The binder covers a mostly helical surface of a bacterial STAS/SEC14 domain-containing protein, where proline, leucine, valine and aromatic side chains form a nonpolar patch with acidic and polar neighbours.

Target sequence: MEYTITPSVDGMCIILKVKGNITRKSALQMNLEAHALGRQLQIKRYYVDATEARNADNPLEDYDLAHSDMRQTEGIDKQALVAALISPDDHSHDFMETVSKNAGLHFKLFTDPDEAKRYLKETILG

Starting minibinder, 64 residues: MTRKEAKQELINIFIEARRRGLTDLDRRVKDAVMEAWRKGERMPLSELIAAVEDNRRRLREQPQ

In silico complex, binder last:
């Protein structure tokens, strides 16, 4: 798995570009790095371009990532607002979205980049 | 019910069974979730919906 993490030009969000197979371990490491940058820059919104990636984990690994790793690991911002862009035919993230929602994480999938960006801009963080 | 919706409902039932400590149902629904993941598109939608309905019924039949 390869990824880059950069702030957007206007400073509204952290941009993650992900390529290859996403696993429980690699997802946690990527999120820790992204959230460290977000904490440093006081950014709570994340745009994940996963159009060149796929979720390689089974649903039990997805459950553990959401309910254990993301909820309980120091350095993870549990209030982070995440819009993940996926290819329209990529169903590998379906379980992750559901387990994340049930864990109280703000993770939502999009297939339209304009919808994903609008979601990040218009959702009020409380 | 779409395939995405059925997958979402099935894992919701798994999470609820786990939250309620229903060990036998937890294991049964876990197996159904893993089979749906393993087969992917090879599982007919009707089979997936039947698994959802069967496990919904089993959850409703549990003592409170």
């Amino acid at each position: 798995m390869e990824y880059t993490i950069t702030p957007s030009v206007d400073g509204m969000c952290i941009i993650l570009k992900v390529k290859g197979n996403i696993t429980r371990k690699s997802a946690l490491q990527m999120n820790l790095e992204a959230h460290a940058l977000g904490r440093q820059l006081q950014i709570k919104r994340y745009y994940v371009d996963a159009t060149e990636a796929r979720n390689a984990d089974n649903p039990l690994e997805d459950y553990d990532l959401a309910h254990s790793d993301m909820r309980q690991t120091e350095g993870i911002d549990k209030q982070a607002l995440v819009a993940a862009l996926i290819s329209p035919d990529d169903h590998s993230h379906d379980f992750m979205e559901t387990v994340s929602k049930n864990a109280g994480l703000h993770f939502k999938l999009f297939t339209d980049p304009d919808e994903a960006k609008r979601y990040l801009k218009e959702t009020i963080l409380g | 019910m779409t395939r995405k919706e059925a997958k979402q409902e099935l894992i919701n039932i798994f999470i609820e069974a786990r939250r309620r400590g229903l060990t036998d149902l937890d294991r049964r629904v876990k197996d159904a979730v893993m089979e749906a993941w393993r087969k992917g598109e090879r599982m007919p939608l009707s089979e997936l919906i039947a698994a959802v309905e069967d496990n919904r019924r089993r959850l409703r039949e549990q003592p409170q």

The binder's first helix lays Ile11, Phe14 and Ile15 across target residues including Leu60, Tyr63, Phe95 and Val99. Its second helix meets the target from Asp57 to Leu60 and also reaches Phe95. All structures and outcomes here are computed, so each change in binding is a prediction rather than a measurement. Every variant adds one binder mutation to the running best, initially the starting design, and is compared with it.

What happens with glutamate in place of Lys7?

Prediction: The effect is strongly negative. Lys7, on the first helix, forms a salt bridge with target Asp94 and rests against target Phe95. With glutamate, the binder cannot be placed reliably, plausibly because an attraction to Asp94 becomes a repulsion.

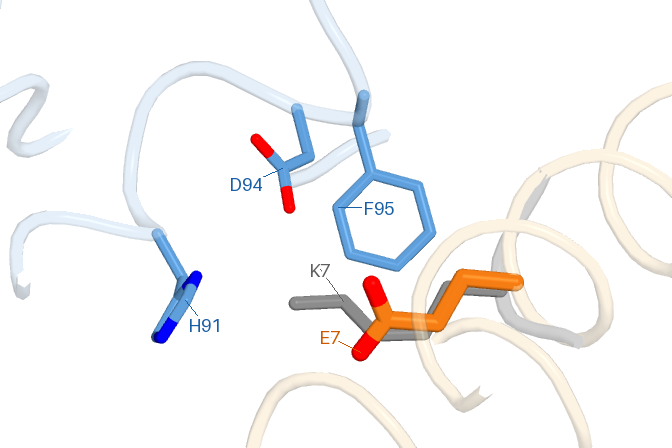
Glutamate (new side chain, orange) in place of Lys7 (old side chain, gray), with target His91, Asp94 and Phe95 in blue. These views use one predicted model apiece and draw its polar contacts as dashes; some don't hold up in repeat predictions, and the text doesn't count them.

How does asparagine in place of Lys4 fare?

Prediction: This mutation has a large negative effect. Near the start of the first helix, Lys4 lies against target Asp94 and pairs with target Glu97. The variant has no dependable binding arrangement. Short, neutral asparagine presumably cannot replace a long, positive side chain beside these acids.

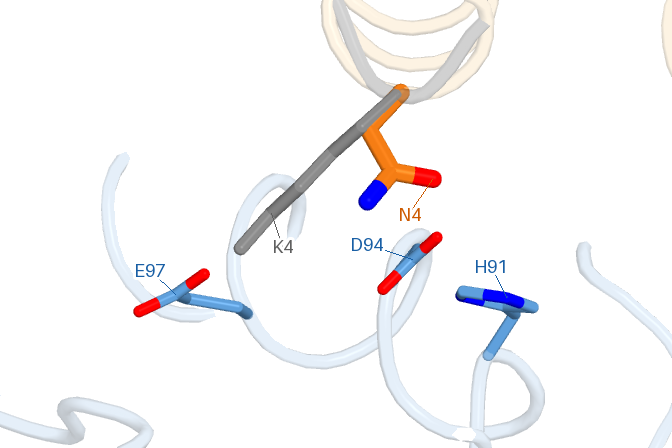
Asparagine in place of Lys4, overlaid on the earlier design's pose, with target His91, Asp94 and Glu97.

What does asparagine in place of Glu41 do?

Prediction: The effect is essentially neutral, and the mutation is not kept. Glu41 sits in a binder loop and only grazes target His91, while asparagine makes no consistent contact. The position seems too peripheral for this exchange to matter.

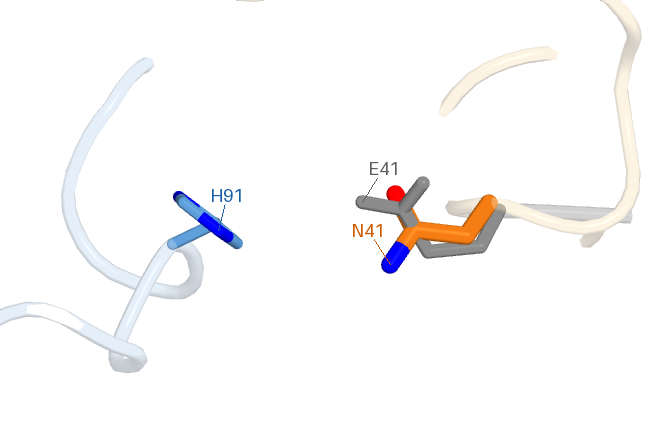
Asparagine in place of Glu41, with target His91.

What follows from arginine in place of Met34?

Prediction: A strongly negative effect. Met34, on the second helix, lies across target Asn58, Pro59 and Leu60, whereas the arginine variant yields no trustworthy complex. Methionine's slim, nonpolar chain probably fits this surface in a way that a larger, charged group cannot.

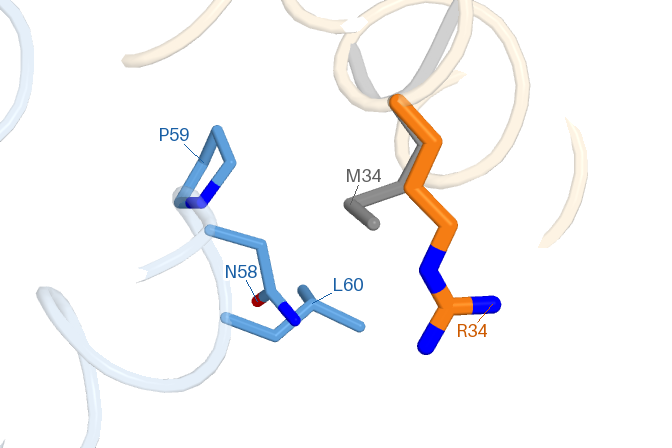
Arginine in place of Met34, overlaid on the earlier design's pose, with target Asn58, Pro59 and Leu60.

How does the design respond to threonine in place of Trp37?

Prediction: The effect is negative and large. From the second helix, Trp37 covers target Asp57, Asn58, Pro59 and Phe95. With threonine, the binder's position becomes uncertain. So small a side chain is unlikely to span the target's loop and adjacent helices as the broad indole ring does.

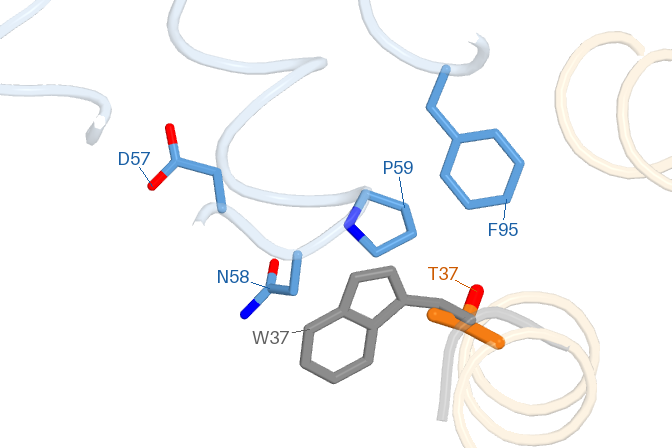
Threonine in place of Trp37, with target Asp57, Asn58, Pro59 and Phe95.

What about phenylalanine in place of Met34?

Prediction: The outcome is strongly negative. Methionine's fit against target Asn58, Pro59 and Leu60 gives way to a poorly defined complex. Since both phenylalanine and arginine fare badly, nonpolar character alone appears insufficient, and a narrow, flexible shape may matter too.

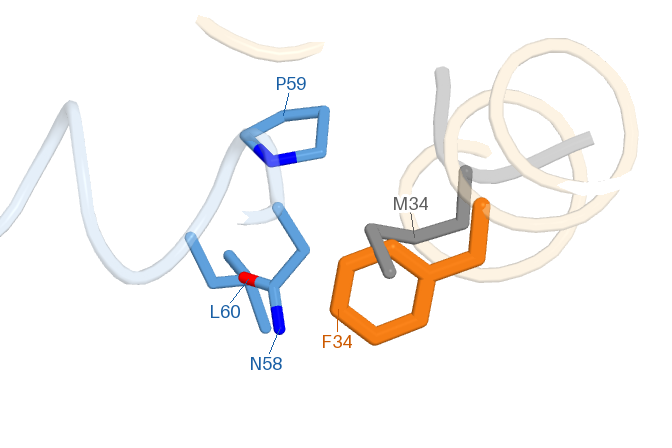
Phenylalanine in place of Met34, with target Asn58, Pro59 and Leu60.

What comes of tyrosine in place of Gln8?

Prediction: A large negative effect results. Gln8, on the first helix, only brushes target Glu97 and Thr98, yet the tyrosine variant cannot be positioned with confidence. Those light contacts do not explain the result, though there may be too little room for a ring.

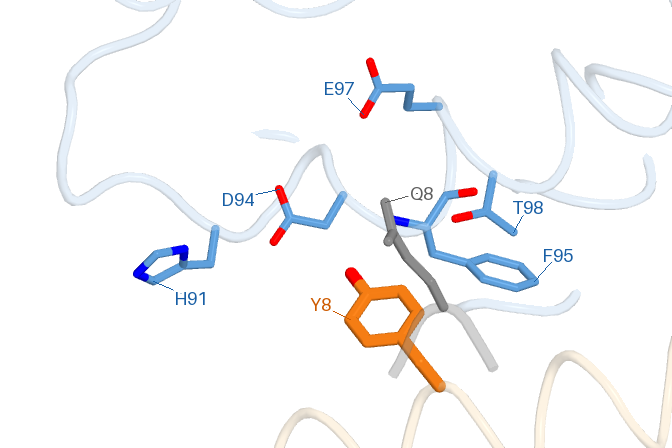
Tyrosine in place of Gln8, with target His91, Asp94, Phe95, Glu97 and Thr98.

How does leucine in place of Val33 fare?

Prediction: The effect is positive, and this variant becomes the running best. On the second helix, both valine and leucine touch target Pro59 and Phe95, while binder Met34 now loses contact with Pro59. Leucine gains no new partner, but its extra carbon may fill the space beside the two nonpolar rings more snugly.

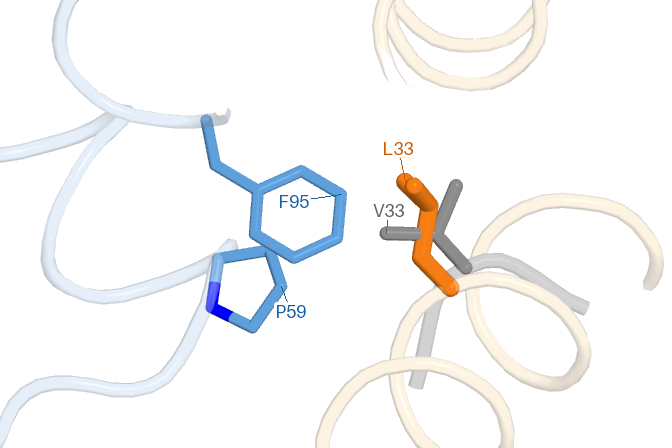
Leucine in place of Val33, with target Pro59 and Phe95.

What happens with histidine in place of Lys30?

Prediction: Against the Leu33 design, the effect is negative. Either side chain reaches target Leu60 from the second helix, but in the variant binder Trp37 no longer touches target Phe95. The contacts leave the cause unclear. Lysine's flexible hydrocarbon stem may suit Leu60 better than a polar ring does.

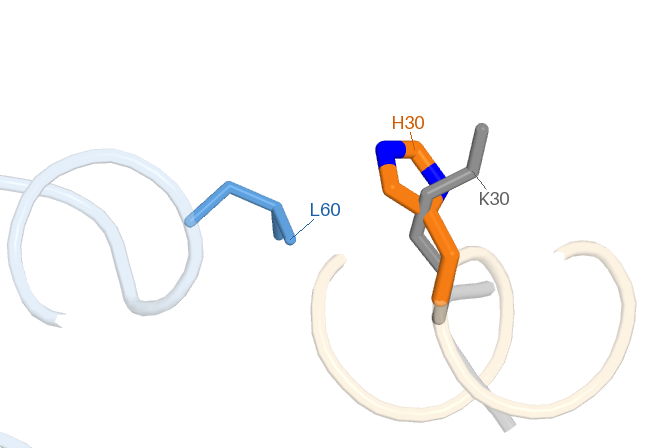
Histidine in place of Lys30, with target Leu60.

What does isoleucine in place of Lys7 do?

Prediction: Its effect is strongly negative. In the running best, Lys7 leans on target Asp94 and Phe95 and forms a salt bridge with the aspartate. Isoleucine leaves the binding geometry unresolved. Removing the charge, like reversing it, is costly, which suggests that this position needs a long, positive side chain.

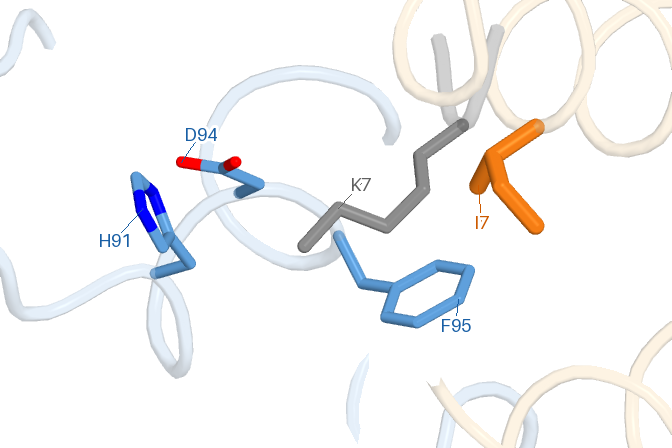
Isoleucine in place of Lys7, with target His91, Asp94 and Phe95.

What follows from methionine in place of Ile11?

Prediction: The effect is strongly positive, so Met11 joins Leu33 in the running best. Methionine keeps this first-helix position's contacts with target Phe95, Thr98 and Val99 and extends to target Pro59. Its longer, unbranched chain apparently reaches farther across the nonpolar patch. Elsewhere, binder Lys7 gains a hydrogen bond to the backbone of target His91, which may also help, while binder Trp37 loses contact with Phe95.

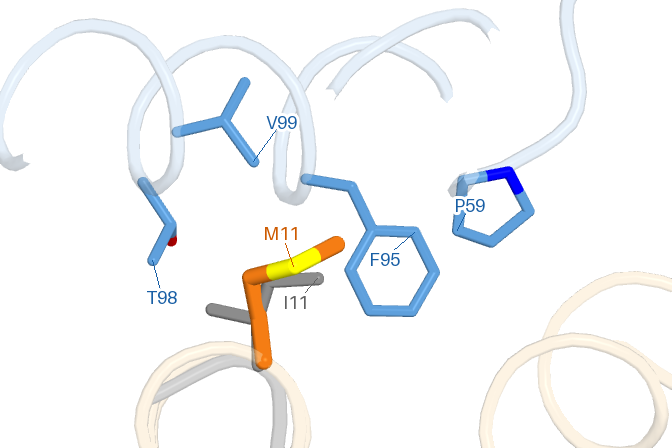
Methionine in place of Ile11, with target Pro59, Phe95, Thr98 and Val99.

How does the design respond to glutamate in place of Trp37?

Prediction: The mutation has a large negative effect. In the running best, Trp37 covers target Asp57, Asn58 and Pro59 and hydrogen-bonds to the Asp57 backbone. No reliable complex emerges with glutamate, which lacks both the ring and the hydrogen-bond donor and may also repel Asp57.

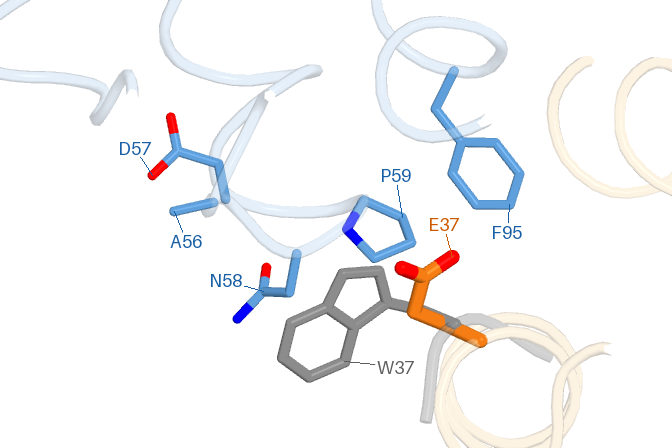
Glutamate in place of Trp37, with target Ala56, Asp57, Asn58, Pro59 and Phe95.

What comes of phenylalanine in place of Leu33?

Prediction: Here the effect is strongly negative. Leu33 nestles against target Pro59 and Phe95, but with phenylalanine the binder's placement is in doubt. Taken with valine, this suggests a space of limited size, which leucine fills and a rigid aromatic ring overcrowds.

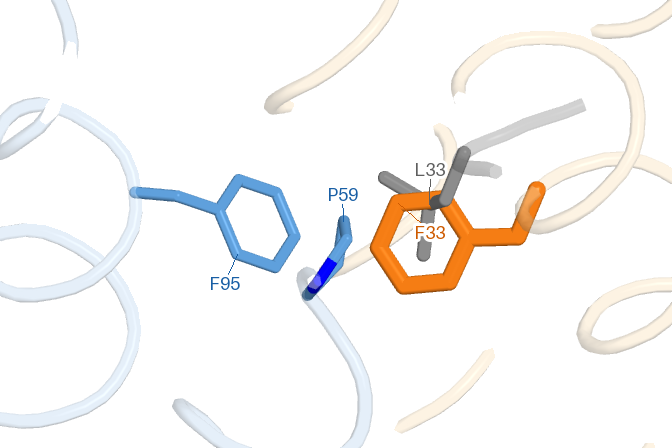
Phenylalanine in place of Leu33, with target Pro59 and Phe95.

What about serine in place of Asn12?

Prediction: The effect is roughly neutral, and Asn12 stays. Asparagine, on the first helix, hydrogen-bonds to target Asn102, whereas serine only skims that residue and target Thr98. Meanwhile, binder Gln8 settles against target Asp94 and gains hydrogen bonds to its backbone and to target Glu97, perhaps offsetting the loss.

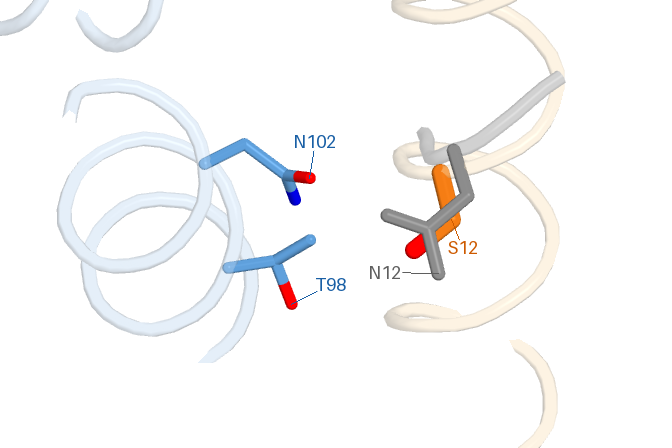
Serine in place of Asn12, with target Thr98 and Asn102.

How does leucine in place of Asn12 fare?

Prediction: The outcome is about neutral, leaving the running best unchanged. Leucine trades the hydrogen bond to target Asn102 for contact with target Thr98. With both a small polar residue and a nonpolar one tolerated, that bond appears dispensable.

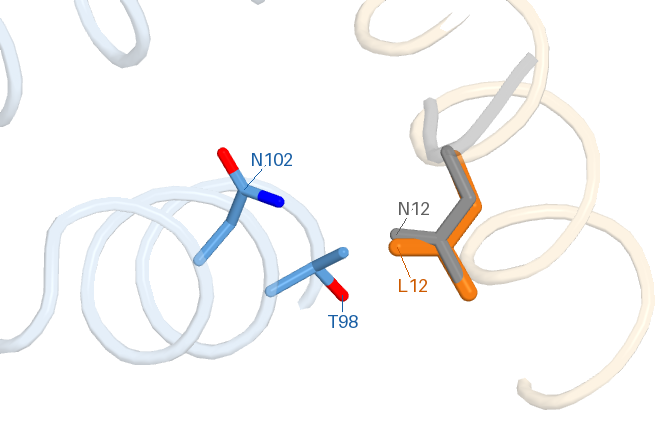
Leucine in place of Asn12, with target Thr98 and Asn102.

What happens with leucine in place of Met11?

Prediction: The effect is negative by a wide margin. Leucine retains target Phe95, Thr98 and Val99 but, like isoleucine, misses Pro59. Binder Lys4 also loses its contact with target Asp94 and its salt bridge with Glu97, and binder Lys7 loses its hydrogen bond to target His91, although binder Gln8 gains one to Thr98. Methionine's reach may help seat the whole first helix.

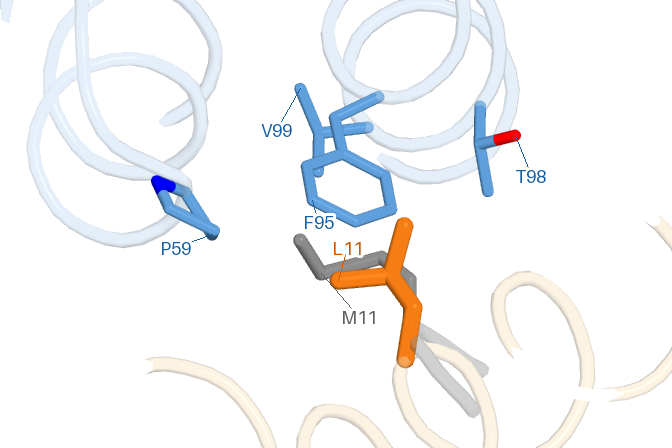
Leucine in place of Met11, with target Pro59, Phe95, Thr98 and Val99.

What does tyrosine in place of Trp37 do?

Prediction: It has a negative effect. Tyrosine still covers target Asp57, Asn58 and Pro59, but the hydrogen bond moves from the backbone of Asp57 to that of target Ala56. An aromatic ring seems to preserve the interface better than threonine or glutamate does, with tryptophan's larger ring probably the closer fit.

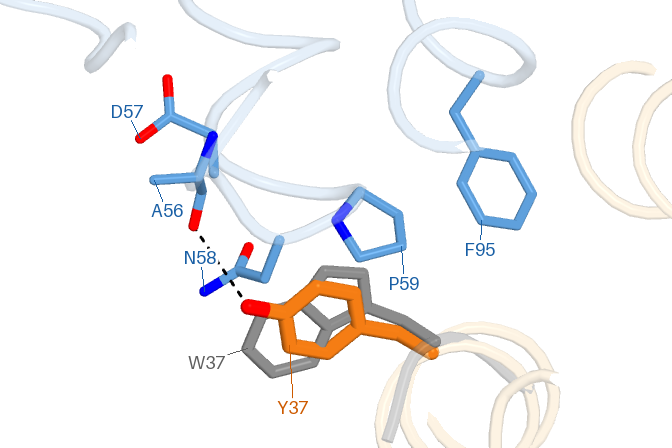
Tyrosine in place of Trp37, with target Ala56, Asp57, Asn58, Pro59 and Phe95.

What follows from lysine in place of Ile15?

Prediction: A strongly negative effect. Ile15, on the first helix, sits against target Tyr63, Val99 and Asn102, and the lysine variant has no convincing position on the target. The likely cost is burying a charge against a largely nonpolar surface.

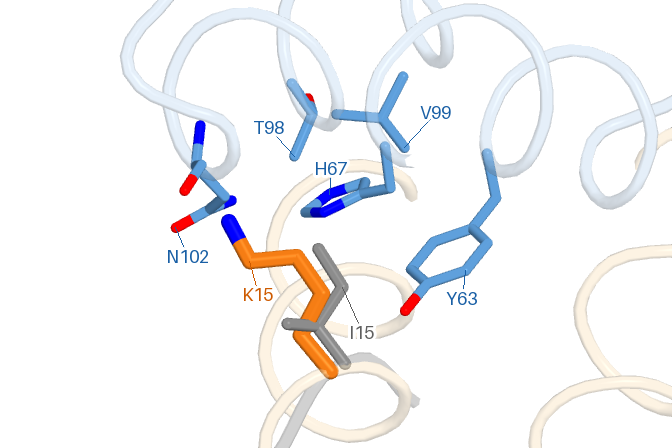
Lysine in place of Ile15, overlaid on the earlier design's pose, with target Tyr63, His67, Thr98, Val99 and Asn102.

The best design overall carries methionine in place of Ile11 and leucine in place of Val33. Relative to the start, their combined predicted effect is strongly positive, and the interface is modelled with confidence.

Final sequence: MTRKEAKQELMNIFIEARRRGLTDLDRRVKDALMEAWRKGERMPLSELIAAVEDNRRRLREQPQ

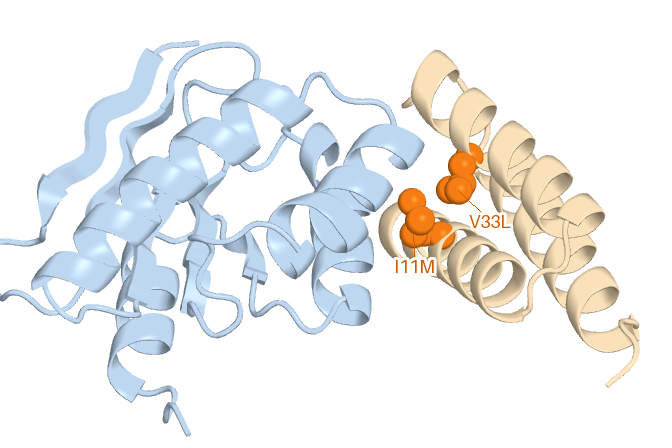
The whole final complex, with the target in pale blue, the binder in pale orange, and binder Met11 and Leu33 as orange spheres.

For this target, the predictions favor closely fitted nonpolar side chains around its Pro59 and Phe95. Binder position 11 does best with methionine's reach, and position 33 with leucine, between valine and phenylalanine in size. They also favor slender methionine at 34, nonpolar isoleucine at 15, and tryptophan at 37 to cover the target's loop and bond to its backbone. Binder Phe14 and Arg18 both touch target Tyr63 but are untested.

Beside target Asp94 and Glu97, the predictions favor long, positive lysines at binder positions 4 and 7, while positions 12 and 41 tolerate the mutations tried. They argue against removing either lysine's charge, putting a positive charge at 15 or 34, shrinking the side chain at 37, or introducing rings at 8, 30, 33 or 34.